A tryptophan carried on a loop is the most distinctive residue of this site, which also presents other tryptophans, several prolines and a scattering of basic side chains. The target is a GyrI-like small molecule binding domain-containing protein from Paenibacillus.

Target sequence: MLVQDHRKLLRQYYEMKSDSIEVLEIPALQFITMEGKSGLNWMGLPEEDGWPIPKIVNQLKRMTKENLGYPFRLMPPEYIWHEKLDERQWSFTRVMQIPEIVTFDMYEQARAYVCKKYKNIQAVPETKLVQMEQGICVQKLHHGYHKDSYKTFDEIKEYVHNNGFKIRGDRREILVNWCSPNPDRWTTIVRVPIERE

The starting design is a helical minibinder of 89 residues: SDVELNEREEEIFKFNMELLREVLKKEKGMSDEEIEKLLNDPELKNKFKEKIKEYMGEDDDEDMDEDEIQVVKLILAPKFFKTIPKLLQ

A model of the two together, with the target as the first chain:
């Protein structure tokens, strides 16, 4: 029995064919999340964190492959940006999408395994398994350094204002391509939930 | 020189070294000569290799797929940058 590539099944939510602003509806999906607050590094990303989520997901990949015959690939890291807390700190949530076949019991086993194996990672207990419905969103592909993504967000805000929409929640940034050592070639989906005014 | 990397770790090392070159040139205005002199320091290279080994751990191995490697590259880039005084603010 062939298992479909999970990333290809969700392609419409994790790839953009053009740089044009898009409006789309995104159904409820399952994520591992970790809330955080920190300063930002030179790239415009949180200084430290996100380490437990990929380790947990890698363990889940082993479990679903071995126990359920269901292989899957890591999805791109995502950030949901909440607020600037002071001159140095932001509040945010790191998320990574995982298949619906992953149960809470599997998640807890994987999290416990990572806690035991990686004793120097203190944030593992703060992760959660969450079902999120994003609903109707507007998005645009950002090129280059992540620290410049605010410019792309400004374009989205202008589109929202000019088209009779209003912002319904915090912006999400999905780091879809950063495999090049030239940061000018990196791409990030900037996505904002919206509704009609 | 004393730290040995497997094939995947070497890929991560080379990627982050090239990223450092791009950033030092574009953000700090360093010449290619200055960058080469800085990044060819054997002690600095060994510190980078040790950070890779520290993250990868004892049980991590060469069966990482492309998606895992990309995430590791992203995680390790700030750690490489913290070892470069010119990039500390």
């Amino acid at each position: 029995m062939l298992v479909q590539d999970h990333r290809k099944l969700l392609r419409q939510y994790y790839e953009m064919k053009s740089d044009s602003i898009e409006v789309l509806e995104i159904p409820a999906l399952q994520f591992i999340t970790m809330e955080g607050k920190s300063g930002l590094n030179w790239m415009g990303l949180p200084e430290e964190d996100g380490w437990p989520i990929p380790k947990i997901v890698n363990q889940l990949k082993r479990m679903t492959k071995e126990n359920l015959g269901y292989p899957f690939r890591l999805m791109p890291p995502e950030y949901i940006w909440h607020e600037k807390l002071d001159e140095r700190q932001w509040s945010f949530t790191r998320v990574m999408q995982i298949p619906e076949i992953v149960t809470f019991d599997m998640y807890e086993q994987a999290r416990a395994y990572v806690c035991k194996k990686y004793k120097n990672i203190q944030a593992v207990p703060e992760t959660k398994l969450v079902q999120m419905e994003q609903g109707i969103c507007v998005q645009k592909l950002h090129h280059g350094y992540h620290k410049d993504s605010y410019k792309t967000f400004d374009e989205i805000k202008e589109y929202v204002h000019n088209n009779g929409f209003k912002i319904r929640g915090d912006r999400r940034e999905i780091l879809v391509n950063w495999c090049s050592p030239n940061p000018d070639r990196w791409t990030t989906i900037v996505r904002v939930p919206i509704e009609r005014e | 020189s004393d730290v040995e990397l497997n094939e995947r770790e070497e890929e991560i090392f080379k990627f982050n070294m090239e990223l450092l070159r791009e950033v030092l040139k574009k953000e700090k205005g360093m010449s290619d000569e200055e960058i080469e002199k800085l990044l060819n320091d054997p002690e600095l290279k060994n510190k980078f290799k040790e950070k890779i080994k520290e993250y990868m751990g004892e049980d991590d191995d060469e069966d990482m797929d492309e998606d895992e490697i990309q995430v590791v590259k992203l995680i390790l880039a700030p750690k490489f940058f913290k070892t470069i005084p010119k990039l500390l603010q």

All structures and effects described here come from computation, and none has been measured by experiment. Each candidate makes replacements in the current lead, initially the starting design, and is compared with it.

## Candidate 1

Is E18D/L19A/Q70R a good or a bad idea for predicted binding?

Result: A bad idea; predicted binding drops. The binder's Leu19, in helix 1, rests against the target's Pro181, Pro183 and Trp186, whereas alanine only grazes Pro181. In helix 4, Arg70 loses the target's Trp178 and brings a positive charge near its Arg7. Asp18 keeps the contact with the target's Pro181. Lost packing and repulsion are both plausible causes.

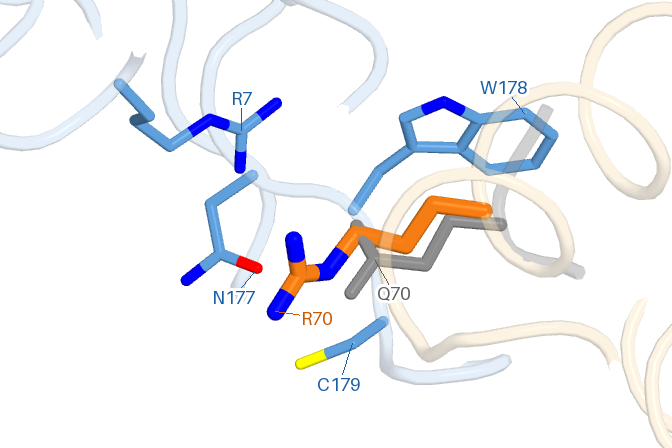
Q70R near the target's Arg7, Trp178 and Cys179, with the old side chain gray, the new one orange and target residues blue. In every panel, a dashed line is a polar contact in that particular model; only those that persist from model to model count as bonds in the text.

## Candidate 2

True or false: compared with the current lead, D60V/K79I changes predicted binding very little.

Result: True. The binder's loop residue Asp60 has only marginal contacts to lose. In helix 4, Ile79 gives up the lysine's contact with the target's Trp51 and merely brushes its Asp49. Neither original side chain seems essential, and the lead is unchanged.

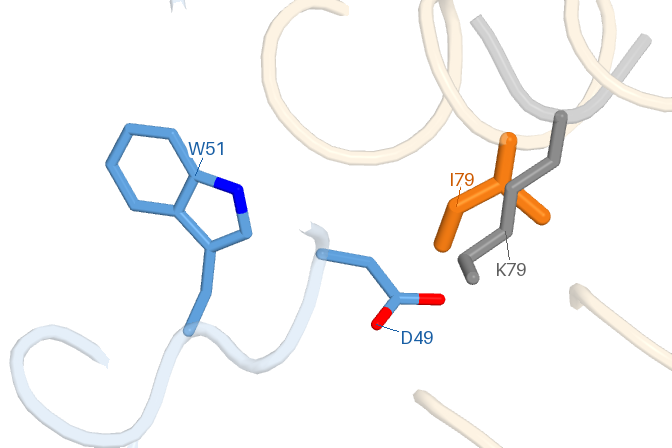
K79I beside the target's Asp49 and Trp51.

## Candidate 3

What is your verdict on L19I/L74H: a help, a hindrance or neither for predicted binding?

Result: Neither, really. The binder's Ile19 retains the target's Pro181 and Trp186 but loses Pro183. In helix 4, His74 keeps the target's Leu175 and Trp178, reaches Pro77 and hydrogen-bonds to Tyr79. Gains and losses may cancel, and the replacements are not kept.

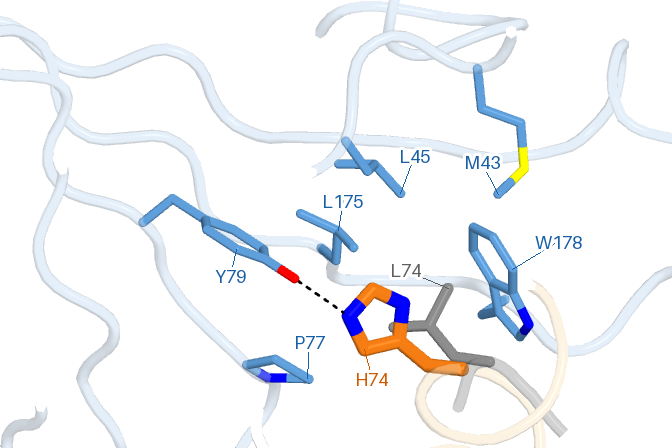
L74H among the target's Pro77, Tyr79, Leu175 and Trp178.

## Candidate 4

Is the E22W/P85E variant expected to bind the target worse?

Result: No, better, and it becomes the current lead. In helix 1, the binder's Glu22 hardly reaches the target, but Trp22 lies against the target's Tyr145 and Pro183 and hydrogen-bonds to Asn182. A broad indole ring suits such aromatic and proline surfaces. In helix 4, Glu85 meets the target's Trp42 where proline made no lasting contact, though it sits near the like-charged Glu47. Helix 1 also gains contacts with the target's Trp42 and Met43. Either replacement could contribute.

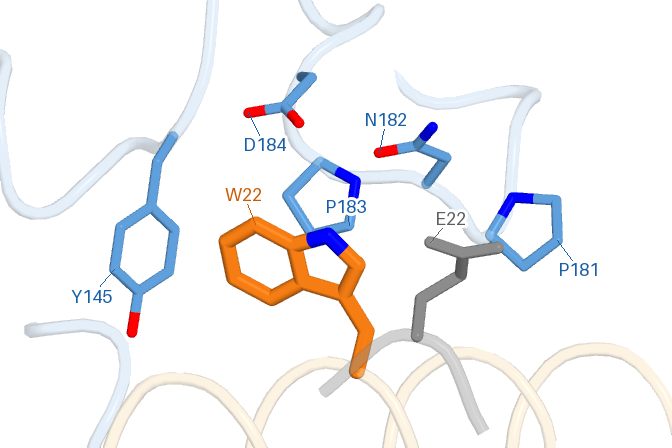
E22W beside the target's Tyr145, Asn182 and Pro183.

## Candidate 5

Which way does predicted affinity move with I75P/K79M/E85K?

Result: It stays about where it is, as does the lead. In the binder's helix 4, Pro75 retains only Trp51 of the target patch that isoleucine covers, and Met79 forfeits a salt bridge to the target's Asp49. Lys85 turns repulsion from the target's Glu47 into a salt bridge, which may compensate.

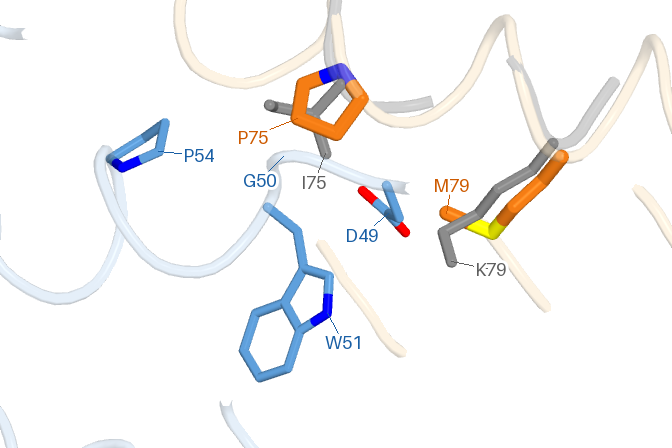
I75P/K79M near the target's Asp49, Gly50, Trp51 and Pro54.

## Candidate 6

Does D59E/I75Y make the binder stick better in the prediction?

Result: No, predicted binding is roughly unchanged, so neither is kept. In the binder's loop, Glu59 loses the aspartate's salt bridge to the target's Lys117. Tyr75 covers the same target residues as isoleucine: Asp49, Gly50, Trp51 and Pro54. This patch apparently accepts a ring without rewarding it.

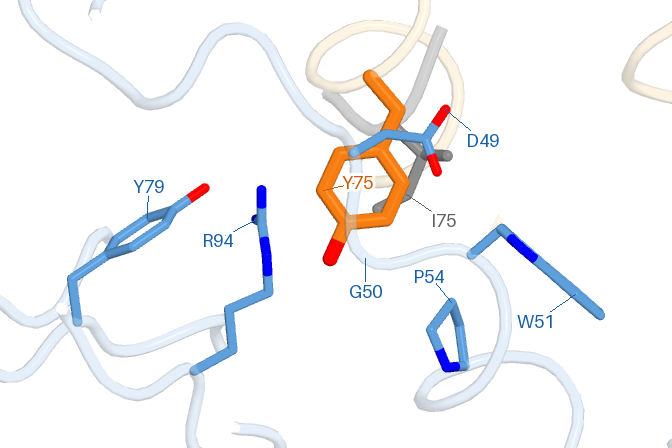
I75Y against the target's Asp49, Gly50, Trp51 and Pro54.

## Candidate 7

For predicted binding, is L19F/D59N a good idea or a bad one?

Result: A bad one; modelled binding falls. The binder's Phe19 adds the target's Trp42 and Pro181 to leucine's contacts, but the pose shifts and the binder's Leu24 and Glu27 leave Trp42. Asn59 trades the salt bridge to the target's Lys117 for a backbone hydrogen bond to its Lys55. Candidate 6 tolerates losing that bridge, so suspicion falls on the ring, which may crowd helix 1.

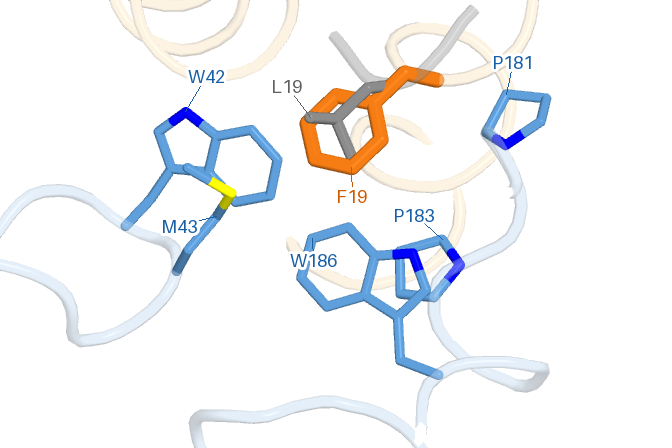
L19F among the target's Trp42, Met43, Pro181, Pro183 and Trp186.

## Candidate 8

True or false: E27K/Q70N/F81Y makes little difference to predicted binding.

Result: True, and the lead stands. In helix 1, the binder's Lys27 still touches the target's Tyr145 but loses the hydrogen bond to it, the salt bridge to Lys147 and the contact with Trp42. The shorter Asn70 only skims the target's Cys179, while Tyr81 moves from the target's Asn41 and Met43 to Trp42 as the pose shifts. The contacts do not explain why these losses cost so little.

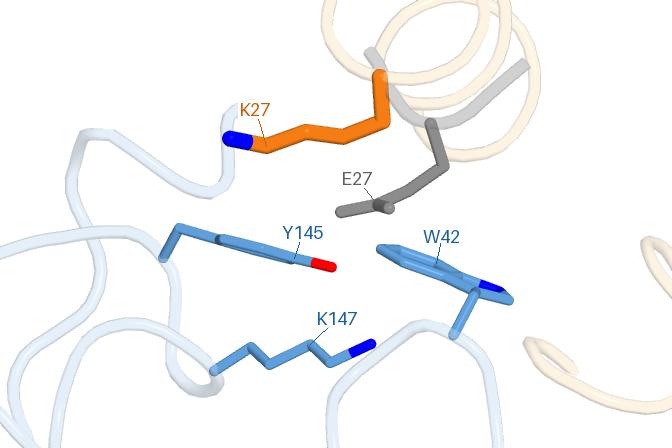
E27K near the target's Trp42, Tyr145 and Lys147.

## Candidate 9

Would you call K28E/K79Q/F81K a help, a hindrance or neither for modelled binding?

Result: Neither, so it is set aside. The binder's Glu28, in helix 1, loses the target's Trp42, and Gln79 loses the salt bridge to the target's Asp49. Lys81 leaves phenylalanine's partners for Trp42, whose ring can suit a lysine's long chain. Position 81 evidently need not be aromatic.

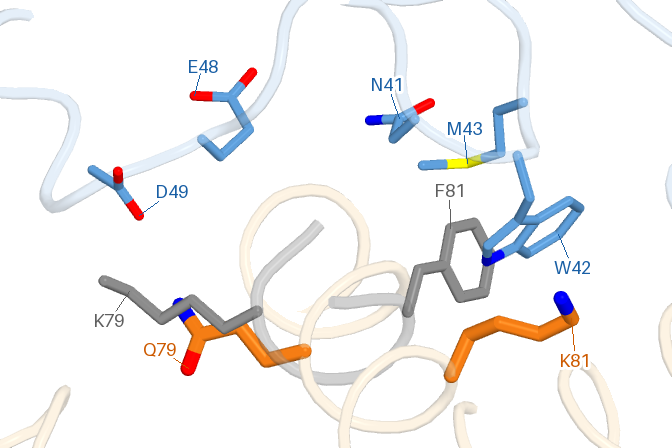
F81K and K79Q near the target's Asn41, Trp42, Met43 and Asp49.

## Candidate 10

Is the L74R/F81L variant predicted to bind worse?

Result: No, about equally, and the lead remains. The binder's Arg74 keeps the target's Trp178 and extends to Pro77 and Leu175, while Leu81 preserves the contacts with the target's Asn41 and Met43. As with histidine, extra contact from position 74 brings no evident gain.

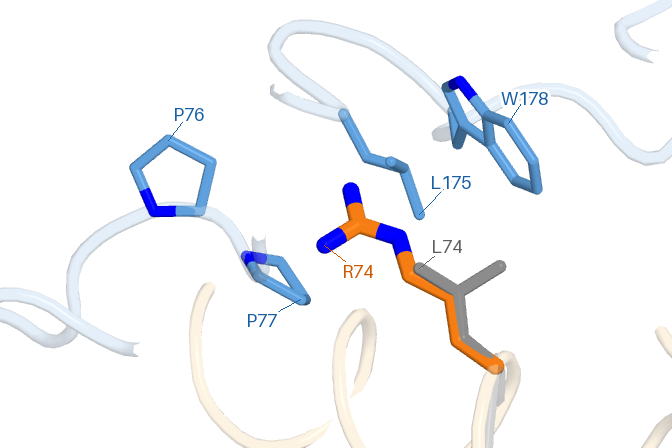
L74R beside the target's Pro77, Leu175 and Trp178.

## Candidate 11

In which direction does L19F/D60H move the computed affinity?

Result: Downward. The binder's Phe19 again reaches the target's Trp42 and Pro181, while its neighbours Val23 and Leu24 lose the target's Met43 and Trp42, respectively. His60 drops the salt bridge that aspartate makes to the target's Lys117 in this lead. A second decline with Phe19 strengthens the case against it, although it is never tested alone.

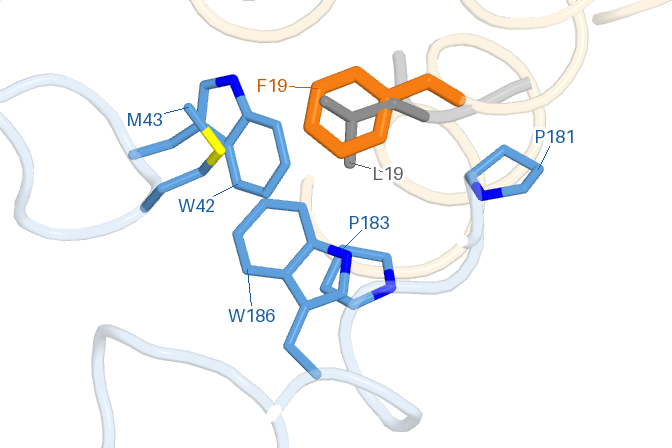
L19F with the target's Trp42, Met43, Pro181, Pro183 and Trp186.

## Candidate 12

In your view, does K28L/E58L/D67Q make the modelled binder hold the target better?

Result: Yes, predicted binding improves, and this becomes the current lead. The binder's Leu28 keeps the contact with the target's Trp42, now with a wholly nonpolar side chain. Loop position 58 has no lasting contact before or after. In helix 4, Gln67 exchanges salt bridges to the target's Arg7 and Arg73 for a hydrogen bond and packing with Arg7, and the binder's Asp65 now pairs with both arginines. Relief of crowding among the binder's acids may help, but no replacement can be credited individually.

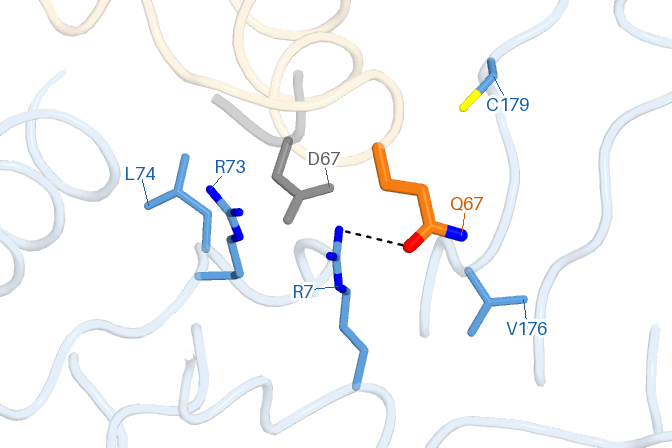
D67Q near the target's Arg7 and Arg73.

## Candidate 13

D65W/V71F: a good idea or a bad idea for predicted binding?

Result: A bad idea; predicted binding falls sharply. In the binder's loop, Trp65 abandons the salt bridges to the target's Arg7 and Arg73 and finds no new partner. In helix 4, Phe71 adds the target's Leu74 and Pro77 to valine's contacts with Pro54 and Met96, but the binder's Tyr55 comes away from the target's Trp51. Lost charge pairing and excess bulk may both contribute.

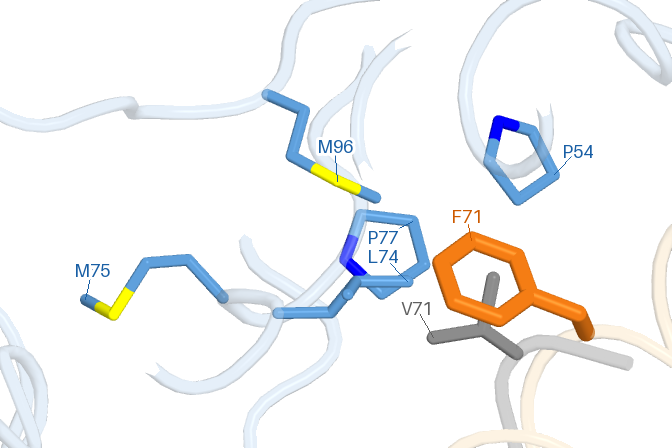
V71F among the target's Pro54, Leu74, Pro77 and Met96.

## Candidate 14

True or false: F15I/Q70E leaves predicted binding much as it is in the current lead.

Result: False; it deteriorates. In helix 1, the binder's Phe15 spans the target's Cys179, Ser180 and Pro181, whereas isoleucine only grazes Pro181. Glu70 stays against the target's Trp178 and Cys179 but loses glutamine's hydrogen bonds to their backbone; a carboxylate cannot donate as an amide does. Since Candidate 8 tolerates weak contact at position 70, the missing ring or the new charge may matter more.

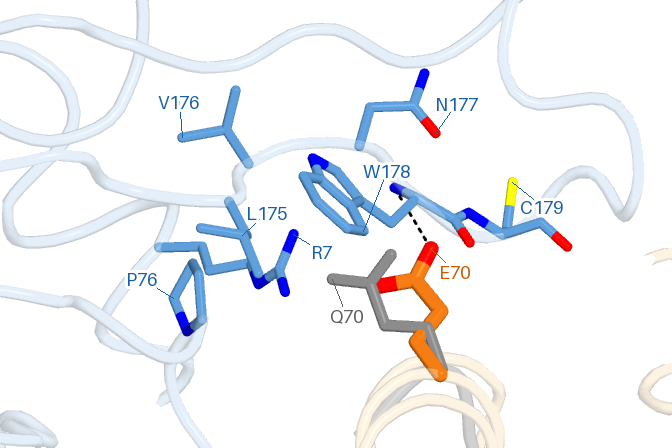
Q70E beside the target's Arg7, Trp178 and Cys179.

## Candidate 15

Is Y55E/V71Y/L74I a help, a hindrance or neither for predicted binding?

Result: A hindrance. In helix 3, the binder's Glu55 loses tyrosine's packing and hydrogen bond with the target's Trp51 and approaches the like-charged Asp49. Tyr71 additionally reaches the target's Pro77, Ile74 keeps its Trp178, and the pose shifts. A ring at position 71 again accompanies a decline, though Glu55 could also explain it.

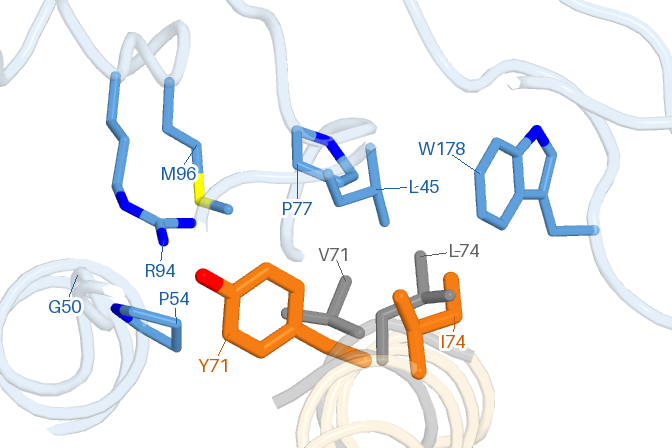
V71Y/L74I near the target's Pro54, Pro77, Met96 and Trp178.

## What the target wants

The best design overall is Candidate 12, which carries E22W/K28L/E58L/D67Q/P85E and is predicted to bind far better than the start: SDVELNEREEEIFKFNMELLRWVLKKELGMSDEEIEKLLNDPELKNKFKEKIKEYMGLDDDEDMDEQEIQVVKLILAPKFFKTIEKLLQ

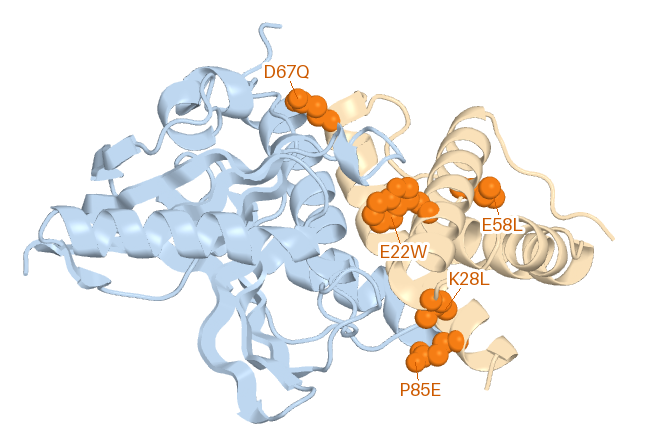
The final complex, with the target pale blue, the binder pale orange and side chains that differ from the start as orange spheres.

Because replacements come in groups, preferences at single positions are inferences. In the binder's helix 1, the predictions favor aromatic rings at 15 and 22, against the target's Cys179 to Pro183 stretch and Tyr145. They favor a medium aliphatic side chain at 19, with nonpolar residues at 23, 24 and 28 meeting the target's Trp42.

Elsewhere in the binder, they favor Tyr55 against the target's Trp51, a compact Val71 against its Pro54 and Met96, and neutral amides at 67 and 70. Acids at 65 and 68 complement the target's Arg7, Lys61 and Arg73. Binder positions 74, 75, 79, 81 and 85 appear more forgiving.

The predictions argue against alanine or phenylalanine at binder position 19, a ring at 71, either charge at 70, and giving up Phe15, Tyr55 or Asp65. A larger side chain that touches more of the target does not necessarily improve predicted binding.